# A minibinder against the helices of fluorescence recovery protein

The starting design is an 85-residue minibinder that lays its second and third helices against a largely helical face of fluorescence recovery protein from Mesorhizobium.

Target: MNDSSWSASEKKLARHAFDKALEAALAKTMAEFKSKASAVTVPSQMWELEAYLREQRRDIDRTFDYRYSQLLYVFTHLIRAGCLDEKLLAGLSQDKRDVIRRDLAFAAGRPASG

Starting design: MNKDEERIKEDLEDVEELIREVEAAPAEELDERKLDKLIRKIKKVLVKAVRSGNKELIERAWKAFDKFMEVVNNKNAELREKLAQ

Predicted complex (target, then binder):
Amino acid sequence: MNDSSWSASEKKLARHAFDKALEAALAKTMAEFKSKASAVTVPSQMWELEAYLREQRRDIDRTFDYRYSQLLYVFTHLIRAGCLDEKLLAGLSQDKRDVIRRDLAFAAGRPASG
Amino acid sequence: MNKDEERIKEDLEDVEELIREVEAAPAEELDERKLDKLIRKIKKVLVKAVRSGNKELIERAWKAFDKFMEVVNNKNAELREKLAQ
Repeated sequence: MNDSSWSASEKKLARHAFDKALEAALAKTMAEFKSKASAVTVPSQMWELEAYLREQRRDIDRTFDYRYSQLLYVFTHLIRAGCLDEKLLAGLSQDKRDVIRRDLAFAAGRPASG
Repeated sequence: MNKDEERIKEDLEDVEELIREVEAAPAEELDERKLDKLIRKIKKVLVKAVRSGNKELIERAWKAFDKFMEVVNNKNAELREKLAQ
């Protein structure tokens, strides 16, 4: 879906949902970092901590793609990852919500053949 | 560079300066309320940078985030060591 298929209200809702999910992912990264950092006793654990942050950055940069053509896939992934509450997307058009629910069902198992 | 990206760059400069101030300050002088405000600023600029799709701003924002996390971790370790005395 491109820019023209998103209404002004849908664009505002998408921005809010995207930002909330990213803030949640960052909060999760910060909590995990704090937990791992408090457990460090040897230099190799510091290297693991640095690798952890680099991996989280990479995952976030690959997941959080704010192009309208990608947003429904992004939101589906974020719901599965526990970073986005599906209720935040209730204001999207039925067609967009159907795509997300279909993709969620597909990821949980094979969709039923018609 | 558009207006949104210039604003992100200004916010990054502000955040980077504040991080240097925190790093320079003794751990016992750091105000928890001030640190909470700074991490909120860092998260907001990182969110804006990611949404912009500008790779250079994204990388700079991540470097600020990583640096802040490292600084706070070092300050917490410093305080923990002093309290154990």

On binder helix 2, Ile39, Lys43, Leu46, Val47 and Val50 follow a nonpolar strip formed by target Met30, Leu26, Leu22 and Phe18, while Arg51 pairs with target Asp19. On helix 3, Glu59 pairs with target Arg57, Trp62 rests on target Leu26, Arg57 and Ile60, and Phe65, Met69 and Asn73 together cover target Met30 and Phe33.

All structures and effects on binding here are computed, not measured. Each variant is compared with the parent sequence, the best design up to that point.

## The binder's loops

Q: N2S and N54D change two binder loop residues that make no lasting contact with the target. Is predicted binding preserved?

A: Preserved and improved, so both changes enter the parent sequence. Neither new residue contacts the target consistently, which leaves the gain unexplained, and neither can be credited alone.

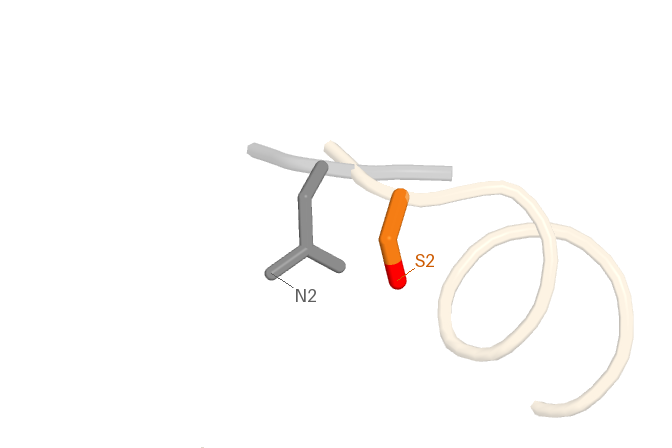
N2S has no target residue near enough to draw; close-ups show the old side chain in gray, the new one in orange and target residues in blue. Only one of the repeated predictions is pictured each time, with dashes for its possible hydrogen bonds; the text follows the consensus of the predictions, so the two can differ.

## The middle of the interface

Q: Binder Lys43, on helix 2, lies against target Leu26 and Met30. Is K43A harmful or helpful to the modelled complex?

A: Helpful, and it is carried forward. The binder shifts, placing Ala43 against target Glu23 and Ala27. Target Lys34 gains salt bridges with binder Glu32 and Asp36 and contact with binder Leu35, while binder Val50 leaves target Phe18 and Leu22. A small side chain probably lets the helices settle closer here.

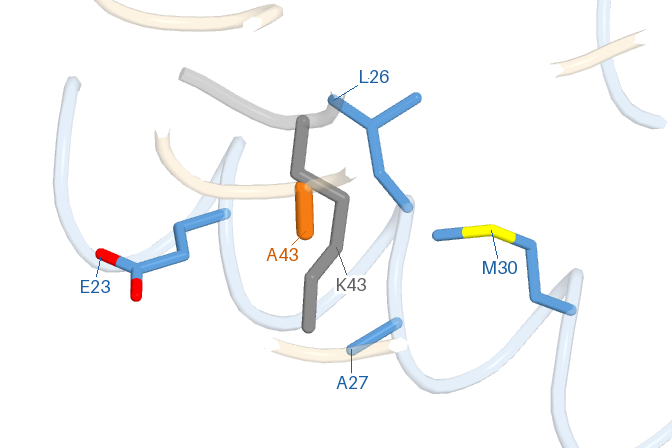
K43A is shown with target Glu23, Leu26, Ala27 and Met30.

Q: Binder Asp36 pairs with target Lys34, and binder Phe65 touches target Met30 and Leu53. Briefly: D36F with F65I, and predicted binding?

A: Greatly impaired, with no reliable placement of the binder. Losing a charge pair, shrinking an aromatic contact or both could be responsible.

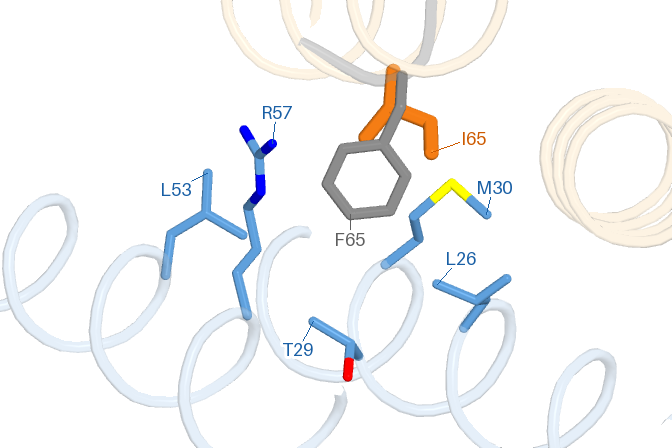
F65I is overlaid on the parent's pose, with target Leu26, Thr29, Met30, Leu53 and Arg57.

Q: Binder Ala43 meets target Glu23 and Ala27, and binder Trp62 meets target Leu26 and Arg57. Is A43F with W62Y a gain or a loss?

A: Seemingly a large loss, as predicted, and no convincing pose emerges. Phenylalanine may crowd the helices, and tyrosine may cover less surface than tryptophan, but their effects cannot be separated.

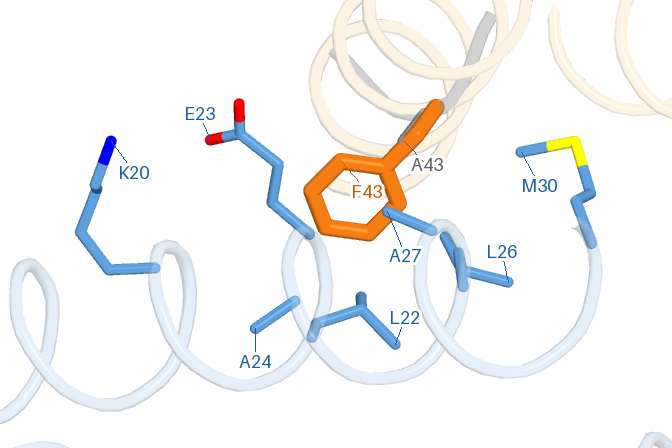
A43F is overlaid on the parent's pose, near target Glu23, Leu26, Ala27 and Met30.

## The charged ends of helix 2

Q: Binder Arg51 forms a salt bridge with target Asp19 while lying against the like-charged target Arg15. With R51D, would the binder be expected to hold on more firmly?

A: No, far less firmly, and its placement becomes uncertain. Aspartate might suit target Arg15, but it probably turns attraction to Asp19 into repulsion and is too short to keep arginine's packing.

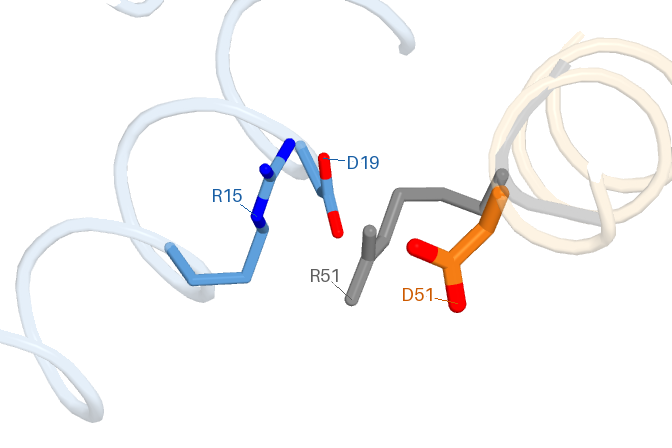
R51D is overlaid on the parent's pose, beside target Arg15 and Asp19.

Q: At the helix's other end, binder Glu32 pairs with target Lys34. Is predicted binding preserved in the E32Y variant?

A: No, it is sharply reduced, with no dependable pose. The likely cost is the salt bridge, which neutral tyrosine cannot make.

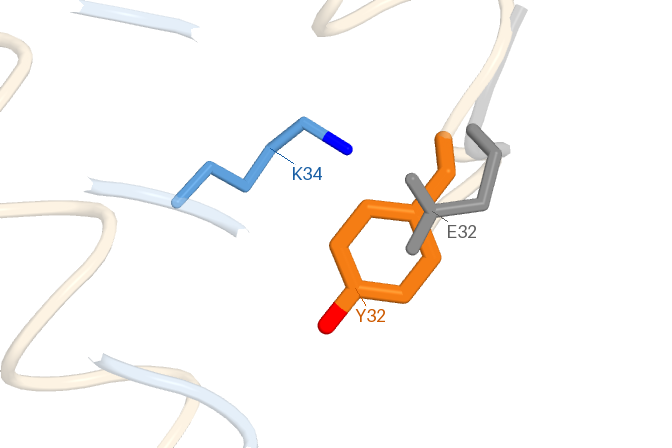
E32Y is overlaid on the parent's pose, beside target Lys34.

## Helix 3 and its surroundings

Q: Binder Val72, on helix 3, rests against target Lys34. Is V72W harmful or helpful to the modelled complex?

A: Very harmful. The binder finds no well-defined position, perhaps because tryptophan is too bulky for the space valine occupies.

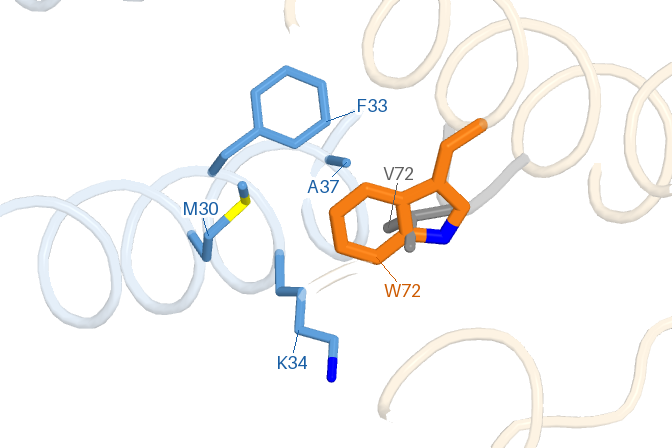
V72W is shown with target Met30, Phe33, Lys34 and Ala37.

Q: V72K replaces the same valine next to target Lys34. Briefly, what happens to predicted binding?

A: It is severely impaired, again without a trustworthy pose. The two lysines may repel each other. Together, the variants at this position suggest a preference for a compact, uncharged side chain.

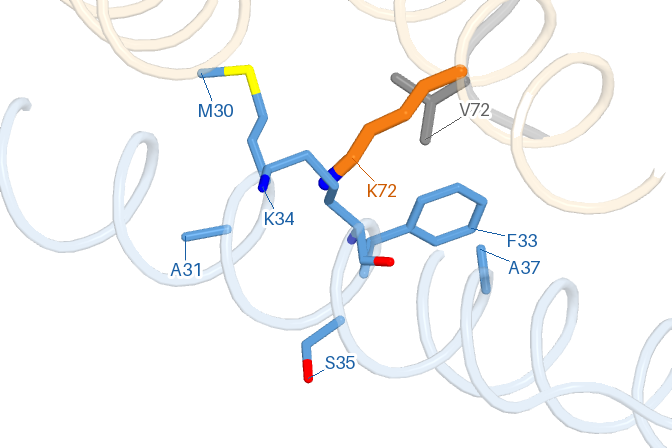
V72K is overlaid on the parent's pose, near target Met30, Phe33, Lys34 and Ala37.

Q: Binder Arg40, on helix 2, has no consistent target contact, while binder Trp62 lies on target Leu26 and Arg57. Is R40K with W62H a gain or a loss?

A: A large predicted loss. The binder sits differently, with Lys40 against target Glu50 and His62 against target Lys34. Both variants lacking Trp62 fare badly, hinting that its broad ring anchors helix 3, though each includes a second change.

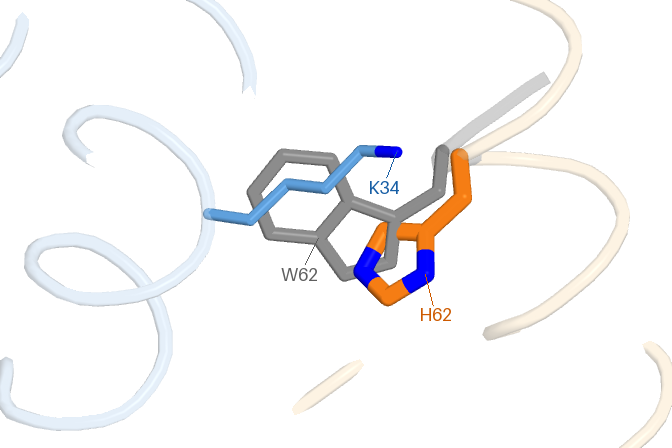
W62H is shown beside target Lys34, with the parent binder overlaid on the new pose.

## Along the target helix from Asp19 to Lys34

Q: Binder Ala43 sits against target Glu23 and Ala27. With A43I, would the binder be expected to grip more firmly?

A: No, much less firmly. Ile43 touches target Glu23 and Leu26 in a shifted pose. Binder Val50 regains target Phe18 and Leu22, but binder Glu32 and Leu35 lose target Lys34. The branched side chain may wedge the helices apart.

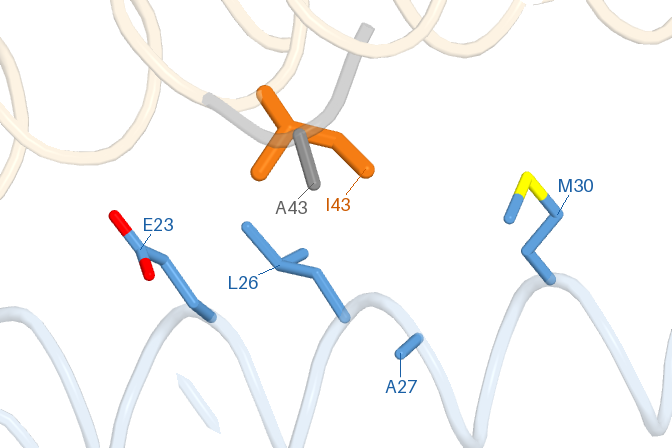
A43I is shown with target Glu23, Leu26, Ala27 and Met30.

Q: Binder Phe68, on helix 3, only grazes target Met30. Is predicted binding preserved with F68I?

A: No, it falls steeply, and no clear pose remains. So slight a contact does not explain this; the ring may instead support the binder's own fold.

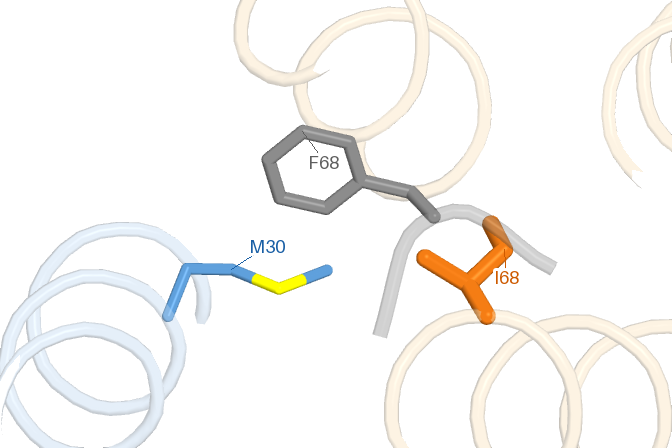
F68I is shown beside target Met30.

Q: Binder Val47 touches target Asp19, Leu22 and Glu23, while binder Arg51 touches target Arg15 and pairs with Asp19. Is V47H with R51Y harmful or helpful?

A: Very harmful in the prediction, leaving the binder's position unresolved. The variant removes a salt bridge and puts a polar ring where valine fitted, and either could matter.

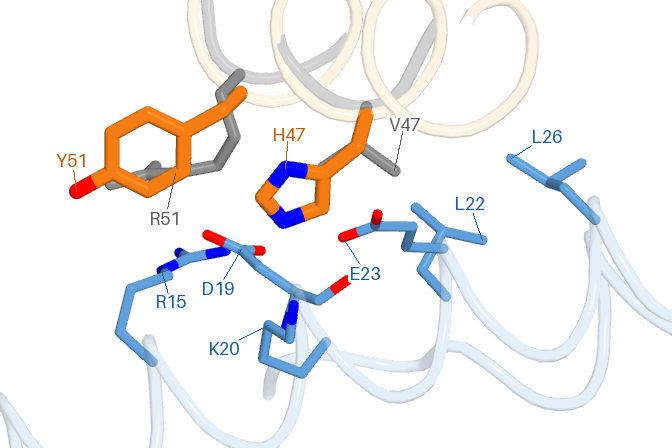
V47H and R51Y are overlaid on the parent's pose, near target Arg15, Asp19, Leu22 and Glu23.

Q: V47N changes only the valine facing target Asp19, Leu22 and Glu23. In short, its effect on predicted binding?

A: A severe impairment, with no reliable pose. Asparagine is close to valine in size, so the site probably needs a nonpolar surface against target Leu22 and the carbon stems of the acidic residues.

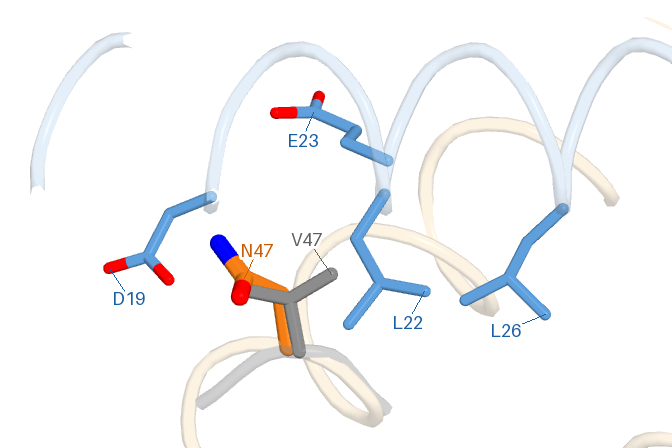
V47N is overlaid on the parent's pose, with target Asp19, Leu22, Glu23 and Leu26.

Q: E32I replaces the binder glutamate paired with target Lys34. Would you call it a gain or a loss?

A: Seemingly a heavy loss for predicted binding, and the binder cannot be placed with confidence. Aromatic and aliphatic replacements both fare badly, suggesting that this parent depends on the negative charge.

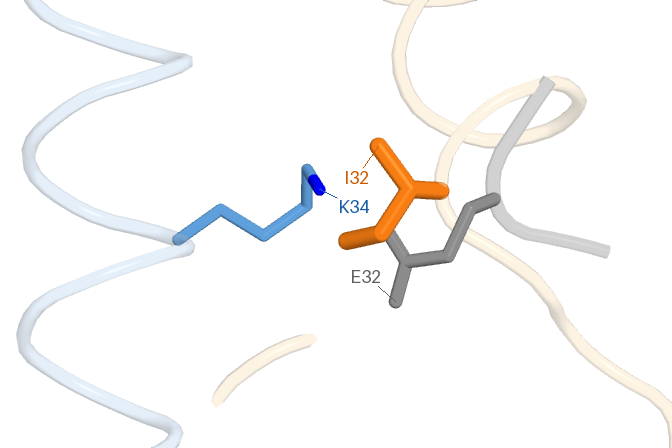
E32I is overlaid on the parent's pose, beside target Lys34.

Q: A43N replaces the binder alanine facing target Glu23 and Ala27. Would the modelled binder hold on more firmly?

A: No, less firmly, though the drop is milder than with isoleucine. Asn43 meets target Leu26 and Met30, as lysine did. Binder Val50 regains target Phe18 and Leu22, but binder Leu35 and Asp36 lose target Lys34. Alanine's small size again seems the advantage.

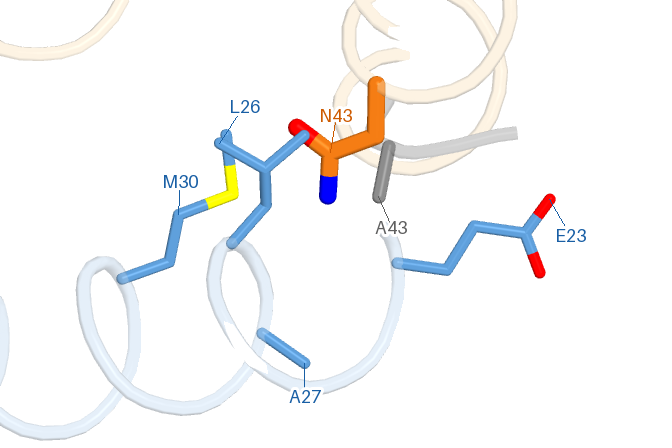
A43N is shown with target Glu23, Leu26, Ala27 and Met30.

## Opposite target Lys34 and Arg57

Q: Binder Ile39, on helix 2, contacts target Ala27, Met30, Ala31 and Lys34. Is predicted binding preserved in the I39E variant?

A: Preserved and improved, so I39E joins the parent sequence. Glu39 still touches target Met30 and forms a salt bridge with Lys34. The pose shifts: binder Glu32, Leu35 and Asp36 release that lysine, while binder Val50 gains target Phe18, Leu22 and Phe64. Pairing with the lysine from position 39 may let helix 2 reach the charge and the nonpolar patch at once.

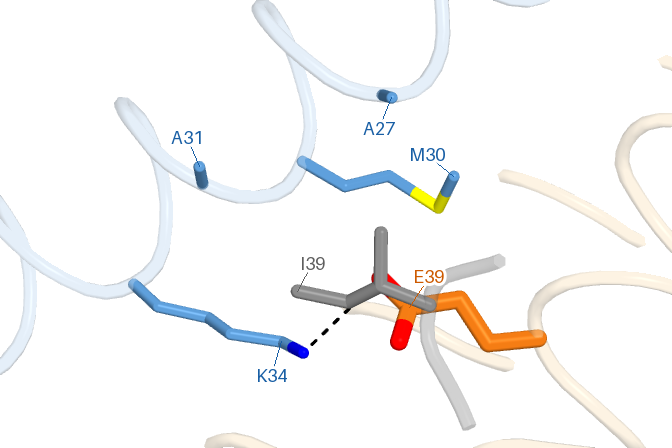
I39E is shown with target Ala27, Met30, Ala31 and Lys34.

Q: Binder Glu59, on helix 3, forms a salt bridge with target Arg57. Is E59Y harmful or helpful to the modelled complex?

A: Very harmful, so the parent sequence stands. Tyr59 makes no stable target contact, and binder Val50 loses target Phe64. Binder Asp66 takes over the pairing with Arg57, apparently without making up for the original bridge.

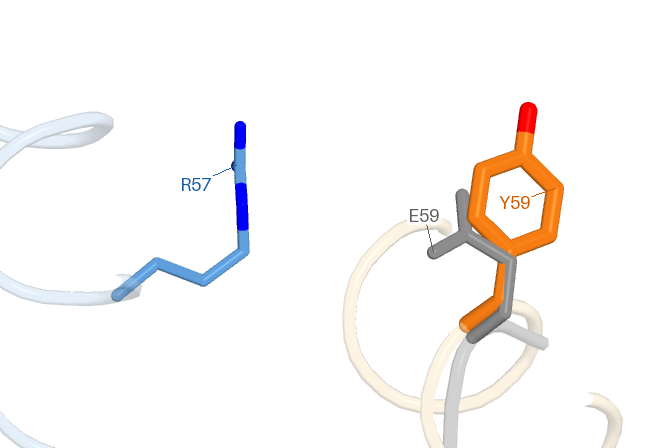
E59Y is shown beside target Arg57.

## The whole interface

The best design carries N2S, I39E, K43A and N54D, and is predicted to bind far better than the start.

Its sequence: MSKDEERIKEDLEDVEELIREVEAAPAEELDERKLDKLERKIAKVLVKAVRSGDKELIERAWKAFDKFMEVVNNKNAELREKLAQ

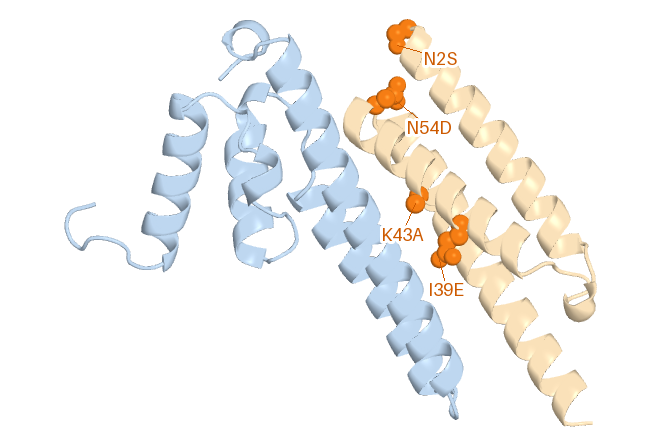
The final complex is shown with the target in pale blue, the binder in pale orange and the side chains that differ from the start as orange spheres.

The predictions favor a binder that covers the target's nonpolar strip and matches the charges around it. On helix 2, that means a small Ala43 and nonpolar Leu46, Val47 and Val50. On helix 3, Trp62 lies on target Leu26 and hydrogen-bonds to Asp61, while binder Phe65 and Met69 cover target Met30. Of these binder positions, only 43 and 47 are tested singly.

The favored charges are acidic residues at binder positions 39 and 59, facing target Lys34 and Arg57, and arginine at 51, facing target Asp19. Binder Lys44 also pairs with target Glu23, and binder Glu32 appears important at least while it pairs with Lys34.

In the binder, the predictions argue against larger side chains at 43, polar ones at 47, a reversed charge at 51, tyrosine at 59, and bulk or positive charge at 72. They also favor keeping Phe68, however little of the target it touches.